# Editing a minibinder against a bacterial phosphoesterase

A phenylalanine sits in a loop of this bacterial phosphoesterase, offering its aromatic ring to both helices of a 70-residue minibinder. All structures and outcomes here are computed, not measured.

Target sequence: MKLGVLSDTHNNLTALEQALALFRQEKVDWLIHCGDITTPETASAMGEFPVWHAVGNGDFASGEIRAVFQRFNPLNQSALVVTGVLGGISIAVTHGHLPGKVTELVQSGQYAYVFYGHSHRRKAQKVGNTWLINPGALGGLRPEAPSVYLIDLESGDSGFFLVPGS

Starting binder: LLGRLLTPEENEQQFKEWDEFMRGFKPFIKRVMREAREAGLSKEDQARIDSRMFDILSDRFLAMFEAKHQ

The predicted pose of the binder on its target:
Amino acid sequence: MKLGVLSDTHNNLTALEQALALFRQEKVDWLIHCGDITTPETASAMGEFPVWHAVGNGDFASGEIRAVFQRFNPLNQSALVVTGVLGGISIAVTHGHLPGKVTELVQSGQYAYVFYGHSHRRKAQKVGNTWLINPGALGGLRPEAPSVYLIDLESGDSGFFLVPGS
Amino acid sequence: LLGRLLTPEENEQQFKEWDEFMRGFKPFIKRVMREAREAGLSKEDQARIDSRMFDILSDRFLAMFEAKHQ
């Protein structure tokens, strides 16, 4: 099970298409979008992949975005917090705009991975038995070059990949 | 903060209330951003106002949600 993890797209369709090209090349099985897409049109661009989407503070049409994802695949999820098991691994996803939510998920000890966004800064840090990961931002105001995170849940091979932005 | 993980039912309720809350603020957000643009603020300053406004709304939403559902 390979995951493509991305966040804070902010309608940068050029950067999103570059990320999707990388994910096709790397044979990604599932996308984790950590929030701030921020439109149904941009959400539609991910339709070829199964997606877990954490609703960000900039995802105004959050009900419409959810409907787009679920139209493509009934297994897709879009919520303020998405949790479940992928490739036998327990995962939680939240954007991070609601105070304390990321910390609650990490401190629960229930997840091998907690993915988040919002800060537009890359992070990969082990906290107890949990990996806390922010893939960085594809769009918006960015203190860092645009990036995504790739992980093979079976081998544990993982890393950040820079994405040419617009 | 609730200080605990939400149940699936509570998480779905939080999503529905978040969606309604943010839709209700859309006209206000658009007005603030229009006024910032008309005042001649830079694109960077407009983005900072936008970001700060969303932080404030997120804090308020969580406080309201917790008060309603304790």
């Amino acid at each position: 099970m390979k995951l493509g993890v991305l966040s804070d797209t902010h309608n940068n369709l050029t950067a999103l298409e570059q990320a999707l090209a990388l994910f096709r090349q790397e044979k990604v099985d599932w996308l984790i979008h950590c929030g701030d897409i921020t439109t149904p049109e941009t959400a539609s661009a991910m339709g070829e992949f199964p997606v877990w989407h954490a609703v960000g503070n900039g995802d105004f049409a959050s009900g419409e975005i959810r409907a787009v994802f679920q139209r493509f695949n009934p297994l897709n999820q879009s919520a303020l917090v998405v949790t479940g098991v992928l490739g036998g691994i327990s995962i939680a996803v939240t954007h991070g705009h609601l105070p304390g939510k990321v910390t609650e998920l990490v401190q629960s000890g229930q997840y091998a991975y907690v993915f988040y966004g919002h800060s537009h800064r890359r992070k990969a840090q082990k906290v107890g038995n949990t990996w806390l990961i922010n893939p960085g931002a594809l769009g918006g105001l960015r203190p860092e070059a645009p990036s995504v995170y790739l992980i093979d849940l079976e081998s544990g091979d993982s890393g950040f990949f820079l994405v040419p932005g617009s | 903060l609730l200080g605990r993980l939400l149940t699936p039912e509570e998480n779905e309720q939080q999503f529905k209330e978040w969606d309604e809350f943010m839709r209700g603020f859309k006209p206000f957000i658009k007005r603030v951003m229009r006024e910032a643009r008309e005042a001649g603020l830079s694109k960077e300053d407009q983005a900072r106002i936008d970001s700060r406004m969303f932080d404030i709304l997120s804090d308020r939403f969580l406080a309201m949600f917790e008060a309603k559902h304790q």

Each trial edits the parent sequence, meaning the best design so far, and is compared with it.

## Leu5Glu

Would the binder bind better or worse after Leu5Glu? Far worse, by prediction. In the binder's opening loop, Leu5 rests against target Glu104, Leu105 and Ser108. The variant cannot be placed reliably, perhaps because glutamate removes a greasy contact and brings negative charge near Glu104.

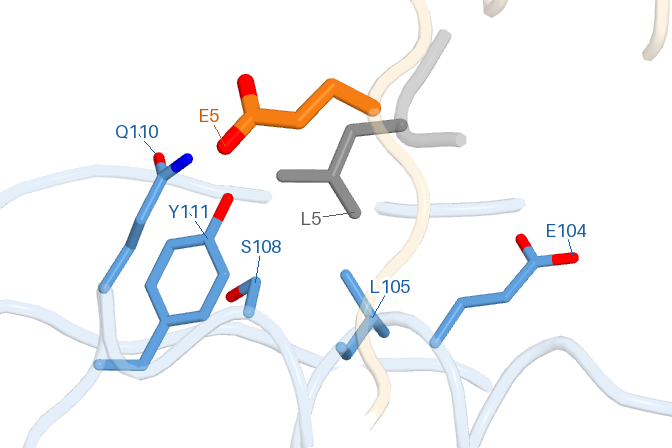
Leu5Glu, with the old side chain gray, the new one orange, and target residues including Glu104, Leu105 and Ser108 blue. Only one of the repeated predictions is pictured each time, with dashes for its possible hydrogen bonds; the text goes by what most predictions agree on, which may be fewer bonds.

## Asp19Tyr

With Asp19Tyr, would the binder hold on more firmly? No, its predicted grip is about the same. Asp19, in the first helix, hydrogen-bonds to target Ser62 and the Gly63 backbone. Tyrosine instead lies along Ala61 through Glu64 and hydrogen-bonds to Glu64, apparently an even trade. Asp19 stays.

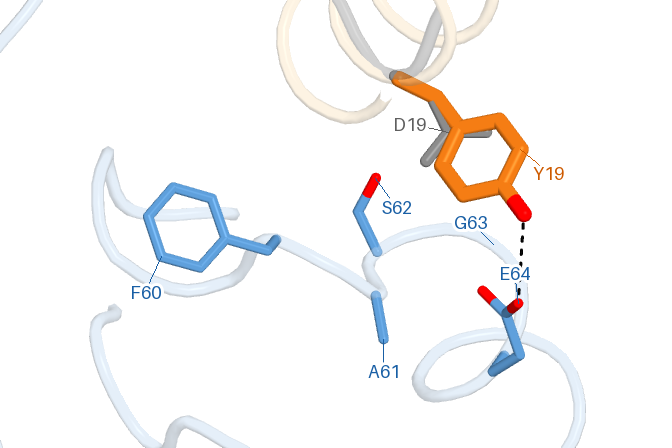
Asp19Tyr beside target Ala61, Ser62, Gly63 and Glu64.

## Glu12His/Met22Asp

Does the Glu12His/Met22Asp variant bind more tightly or more loosely? Far more loosely, the prediction says. On the first helix, Glu12 forms a salt bridge with target Arg66, and Met22 touches target Phe60. The variant has no dependable pose. Losing the charge pair or putting an acid against the ring could each be responsible.

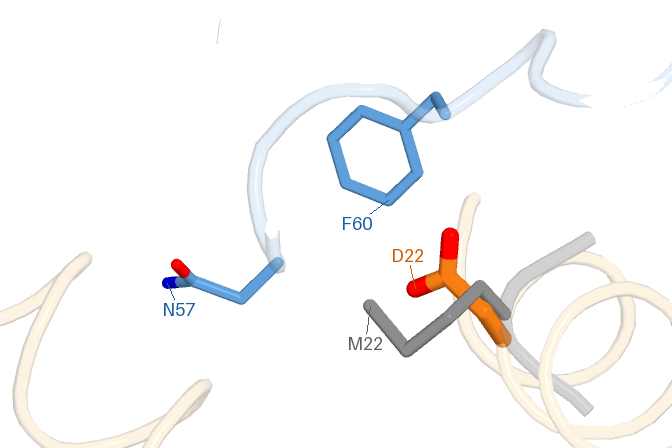
Met22Asp beside target Asn57 and Phe60.

## Lys30Tyr

Is Lys30Tyr favourable or unfavourable for binding? Strongly favourable, as modelled. Lys30, in the first helix, has no lasting contact with the target, whereas tyrosine meets Phe60, plausibly covering more of that hydrophobic ring. Elsewhere, binder Lys26 gains a salt bridge to target Glu64, binder Trp18 reaches Val55, and the binder's Gly3 backbone bonds to Glu104. This variant becomes the parent sequence.

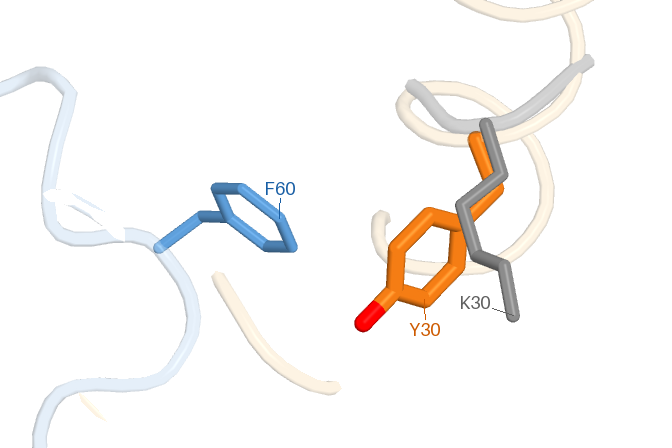
Lys30Tyr beside target Phe60.

## Phe54Leu

What does Phe54Leu do to the strength of the complex? It is predicted to weaken it. From the second helix, Phe54 covers target Asn57, Gly58 and Phe60. Leucine misses Gly58, suggesting that it fills this space less well. Binder Ser58 gains contact with target His97, but the recent gains at binder Gly3, Trp18 and Lys26 disappear.

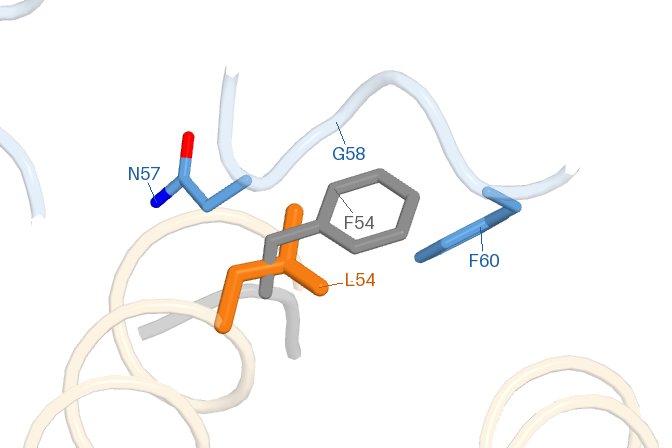
Phe54Leu beside target Asn57, Gly58 and Phe60.

## Gln14Phe/Phe15Glu

Would binding be better or worse after Gln14Phe/Phe15Glu? The computed result is far worse. In the first helix, Gln14 touches target Leu80 and hydrogen-bonds to Lys101, while Phe15 nestles among target Val55, Ser62, Arg66 and Ala79. No convincing arrangement emerges for the variant. Burying a charge in the ring's place may be costly, but this trial cannot separate the edits.

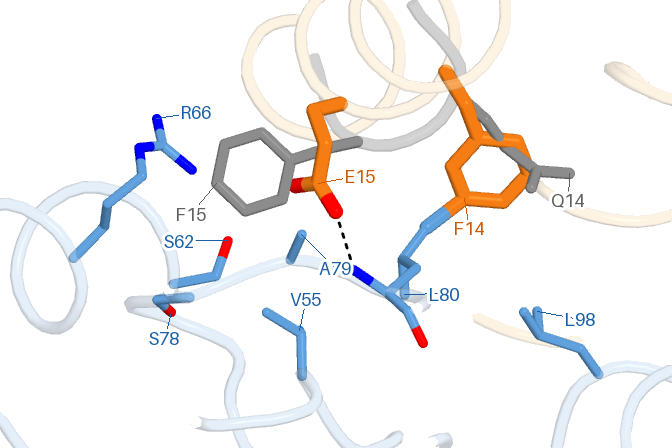
Gln14Phe/Phe15Glu among target Val55, Ser62, Arg66, Ala79 and Leu80.

## Asn11Trp

Would Asn11Trp give the binder a firmer hold? No, a much weaker one is predicted. Asn11, early in the first helix, hydrogen-bonds to the backbone of target Val81. With tryptophan the binder's placement becomes uncertain, probably because a bulky ring cannot stand in for a small amide so near the target's main chain.

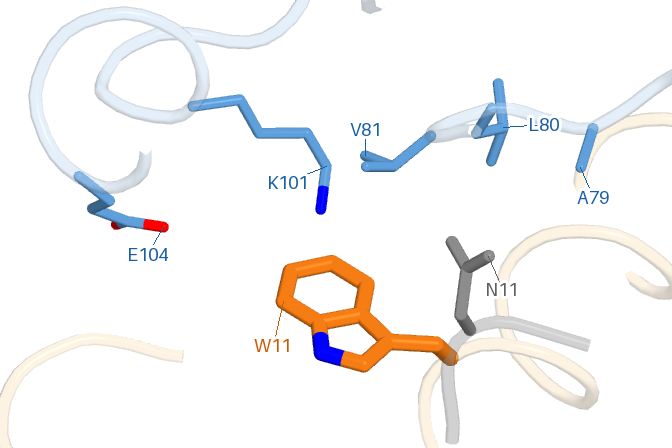
Asn11Trp beside target Ala79, Leu80 and Val81.

## Leu2Tyr/Leu5Gln

Does Leu2Tyr/Leu5Gln make binding tighter or looser? Looser, according to the prediction. In the opening loop, Leu2 only grazes target Glu104, and tyrosine finds no stable partner. Gln5 exchanges leucine's packing for hydrogen bonds to target Gln110 and Tyr111, plus a backbone bond to Glu104.

Binder Asp55 gains a hydrogen bond, while Gly3 and Gln14 lose theirs. Together with Leu5Glu, this suggests that position 5 prefers a hydrophobic side chain, though Tyr2 may contribute.

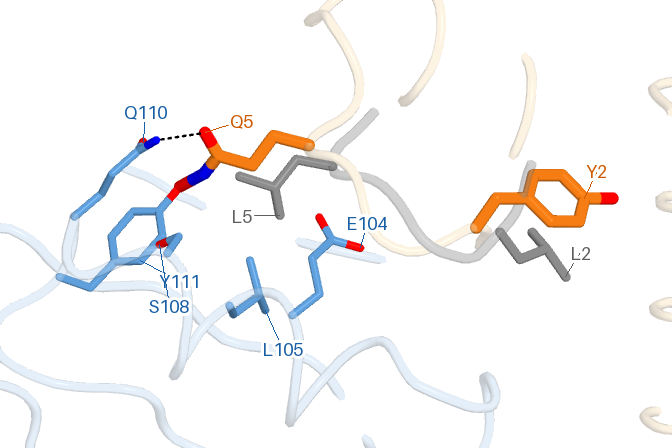
Leu2Tyr/Leu5Gln with target Glu104, Leu105, Ser108, Gln110 and Tyr111.

## Lys26Arg/Leu62Ala

Is Lys26Arg/Leu62Ala favourable or unfavourable? Favourable for predicted binding. In the first helix, Arg26 keeps lysine's contact with target Phe60 and its salt bridge to Glu64, and also reaches Ala61. In the second, Ala62 touches target Pro99 as leucine does.

Binder Arg23 now pairs with Glu64 too, perhaps offsetting that acid's closeness to binder Asp19, and binder Asp55 bonds to target Asn57. Arginine's broad tip may help, but neither edit is tested alone. Both enter the parent sequence.

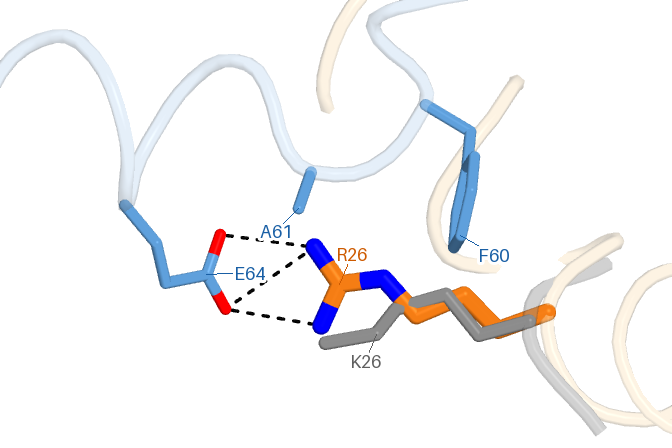
Lys26Arg beside target Phe60, Ala61 and Glu64.

## Gln14Phe

What does Gln14Phe alone do to the complex? It greatly weakens predicted binding. Glutamine touches target Leu80 and bonds to Lys101, whereas the variant yields no trustworthy pose. The rigid ring may not fit beside Leu80. This edit could therefore account for the earlier Gln14Phe/Phe15Glu result, leaving the cost of Phe15Glu unknown.

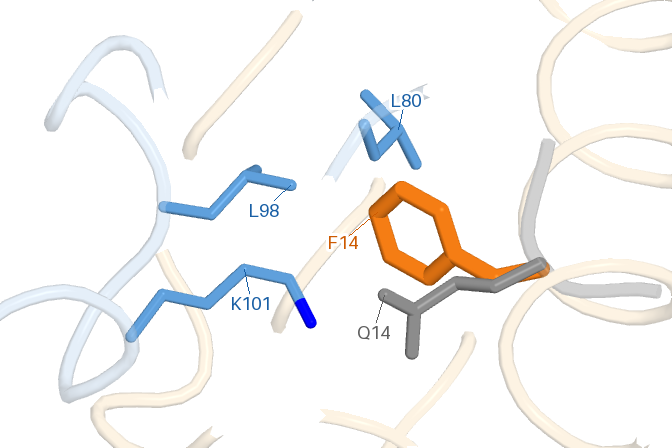
Gln14Phe beside target Leu80, Leu98 and Lys101.

## Trp18Ala

Would the binder fare better or worse after Trp18Ala? Far worse, in the modelled complex. From the middle of the first helix, Trp18 spans target Val55, Asn57, Leu80 and His97. Alanine maintains none of these contacts and probably leaves a hollow. Binder Phe61 also loses touch with target Leu98.

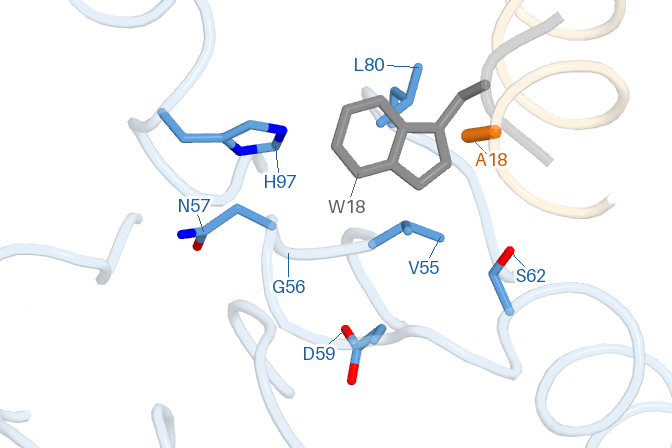
Trp18Ala among target Val55, Asn57, Leu80 and His97.

## Ile29Trp

With Ile29Trp, would the binder hold on more firmly? No, it is expected to hold less firmly. Either side chain reaches target Phe60 from the first helix, but with tryptophan, neighbouring Tyr30 loses that ring, which suggests crowding. Binder Asn11 and Trp18 also part from target Val81 and Val55 respectively, and gains elsewhere apparently do not compensate.

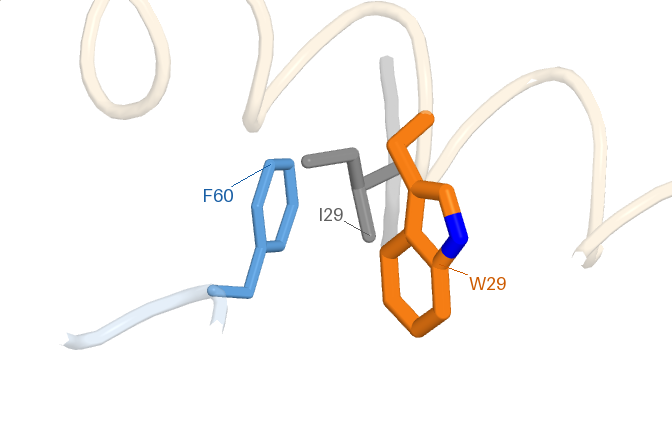
Ile29Trp beside target Phe60.

## Gln14Leu

Does the Gln14Leu variant bind more tightly or more loosely than the parent sequence? More tightly, by prediction. Leucine gives up the hydrogen bond to target Lys101 but stays against Leu80, plausibly supplying a hydrophobic partner without phenylalanine's bulk. Binder Leu1 also gains contact with target Leu98 and backbone bonds to Pro99 and Glu104, while binder Phe15 leaves Ala79. The edit is carried forward.

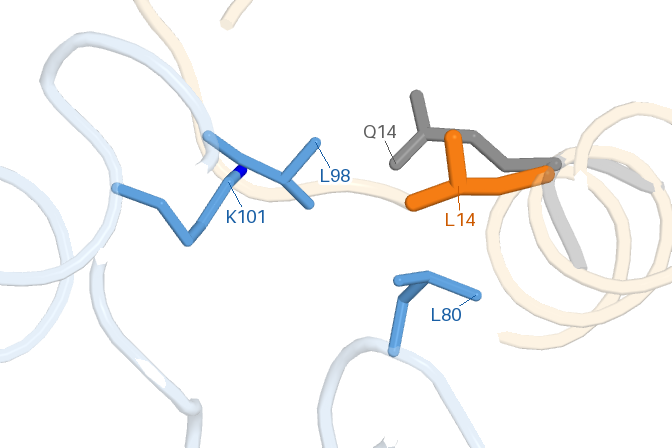
Gln14Leu beside target Leu80, Leu98 and Lys101.

## Ile29Val

Is Ile29Val favourable or unfavourable for binding? Neither; the prediction looks neutral. Valine still touches target Phe60, so isoleucine's extra carbon seems dispensable. Binder Arg26 adds a hydrogen bond to the Phe60 backbone without evident benefit. Ile29 stays.

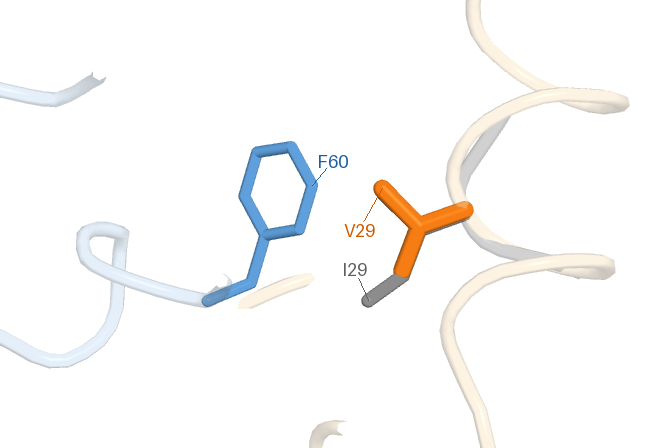
Ile29Val beside target Phe60.

## Phe15Pro

What does Phe15Pro do to the strength of the complex? It sharply lowers the computed strength. In the parent sequence, Phe15 sits among target Val55, Ser62, Arg66 and Leu80, but the variant cannot be positioned with confidence. Proline removes the ring and lacks the backbone hydrogen a helix uses, so both packing and shape may suffer.

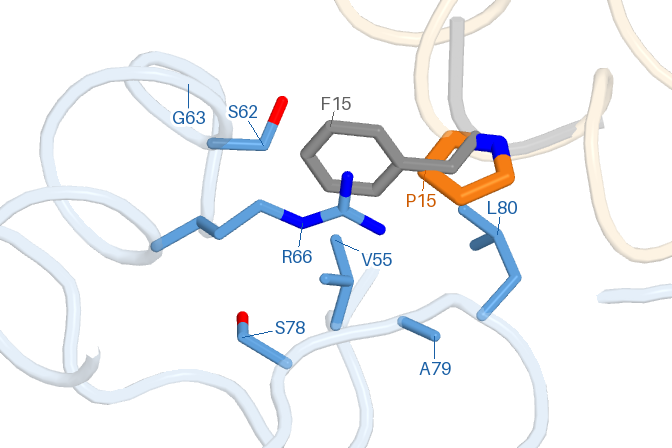
Phe15Pro among target Val55, Ser62, Arg66 and Leu80.

## Arg26Tyr/Glu44Trp

Would the binder bind better or worse after Arg26Tyr/Glu44Trp? Neither; predicted binding is similar. Tyr26 keeps the contacts with target Phe60 and Ala61, replacing the salt bridge with hydrogen bonds to Glu64 and the Phe60 backbone. In the second helix, Trp44 leans on target Leu141, which glutamate only brushes. Contacts lost at binder Leu1, Asn11 and Asp19 may cancel the gains. Neither edit is kept.

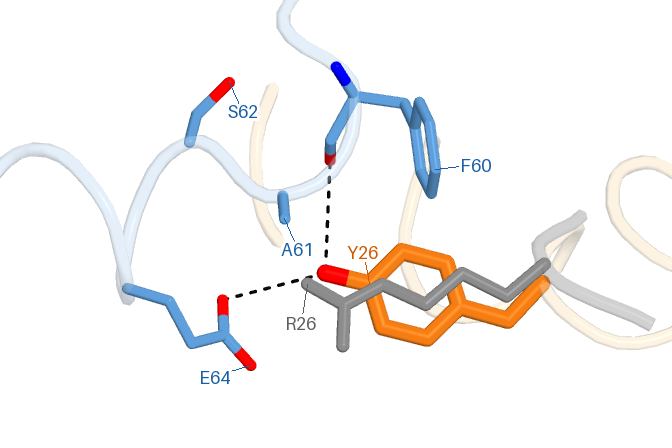
Arg26Tyr beside target Phe60, Ala61 and Glu64.

## What the target wants from a binder

The best design of the series carries Gln14Leu/Lys26Arg/Tyr30 in place of the starting Gln14, Lys26 and Lys30, together with Leu62Ala. It is predicted to bind far better than the start, with a confidently modelled interface.

Final binder: LLGRLLTPEENEQLFKEWDEFMRGFRPFIYRVMREAREAGLSKEDQARIDSRMFDILSDRFAAMFEAKHQ

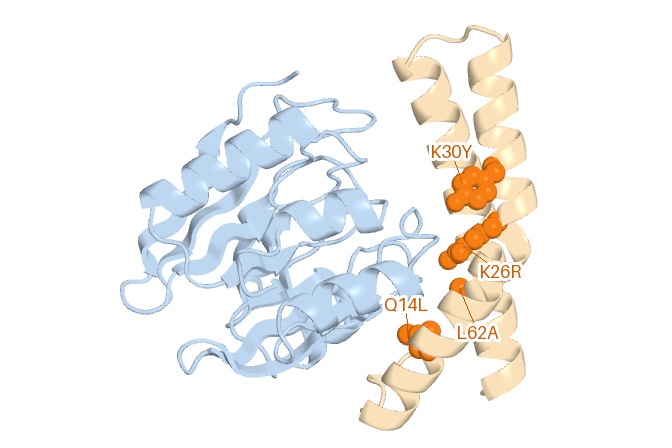
The whole final complex, with the target pale blue, the binder pale orange and side chains that differ from the start as orange spheres.

The predictions favour surrounding target Phe60 with hydrophobic surface from binder Met22, Tyr30, Phe54 and a modest isoleucine or valine at 29. Near target Val55 and Leu80, they favour large rings at binder positions 15 and 18 and leucine at 14, with another leucine at 5 against target Leu105.

The best design's polar contacts include binder Asn11 to the Val81 backbone, Glu12 to target Arg66, and Arg23 and Arg26 to target Glu64, though their separate worth is less certain. Positions 19 and 26 appear to accept other chemistry.

The predictions argue against bulky rings at binder positions 11, 14 and 29, smaller side chains at 18 and 54, proline at 15, and polar replacements at 5. A new contact seems most useful when it leaves the existing ones intact.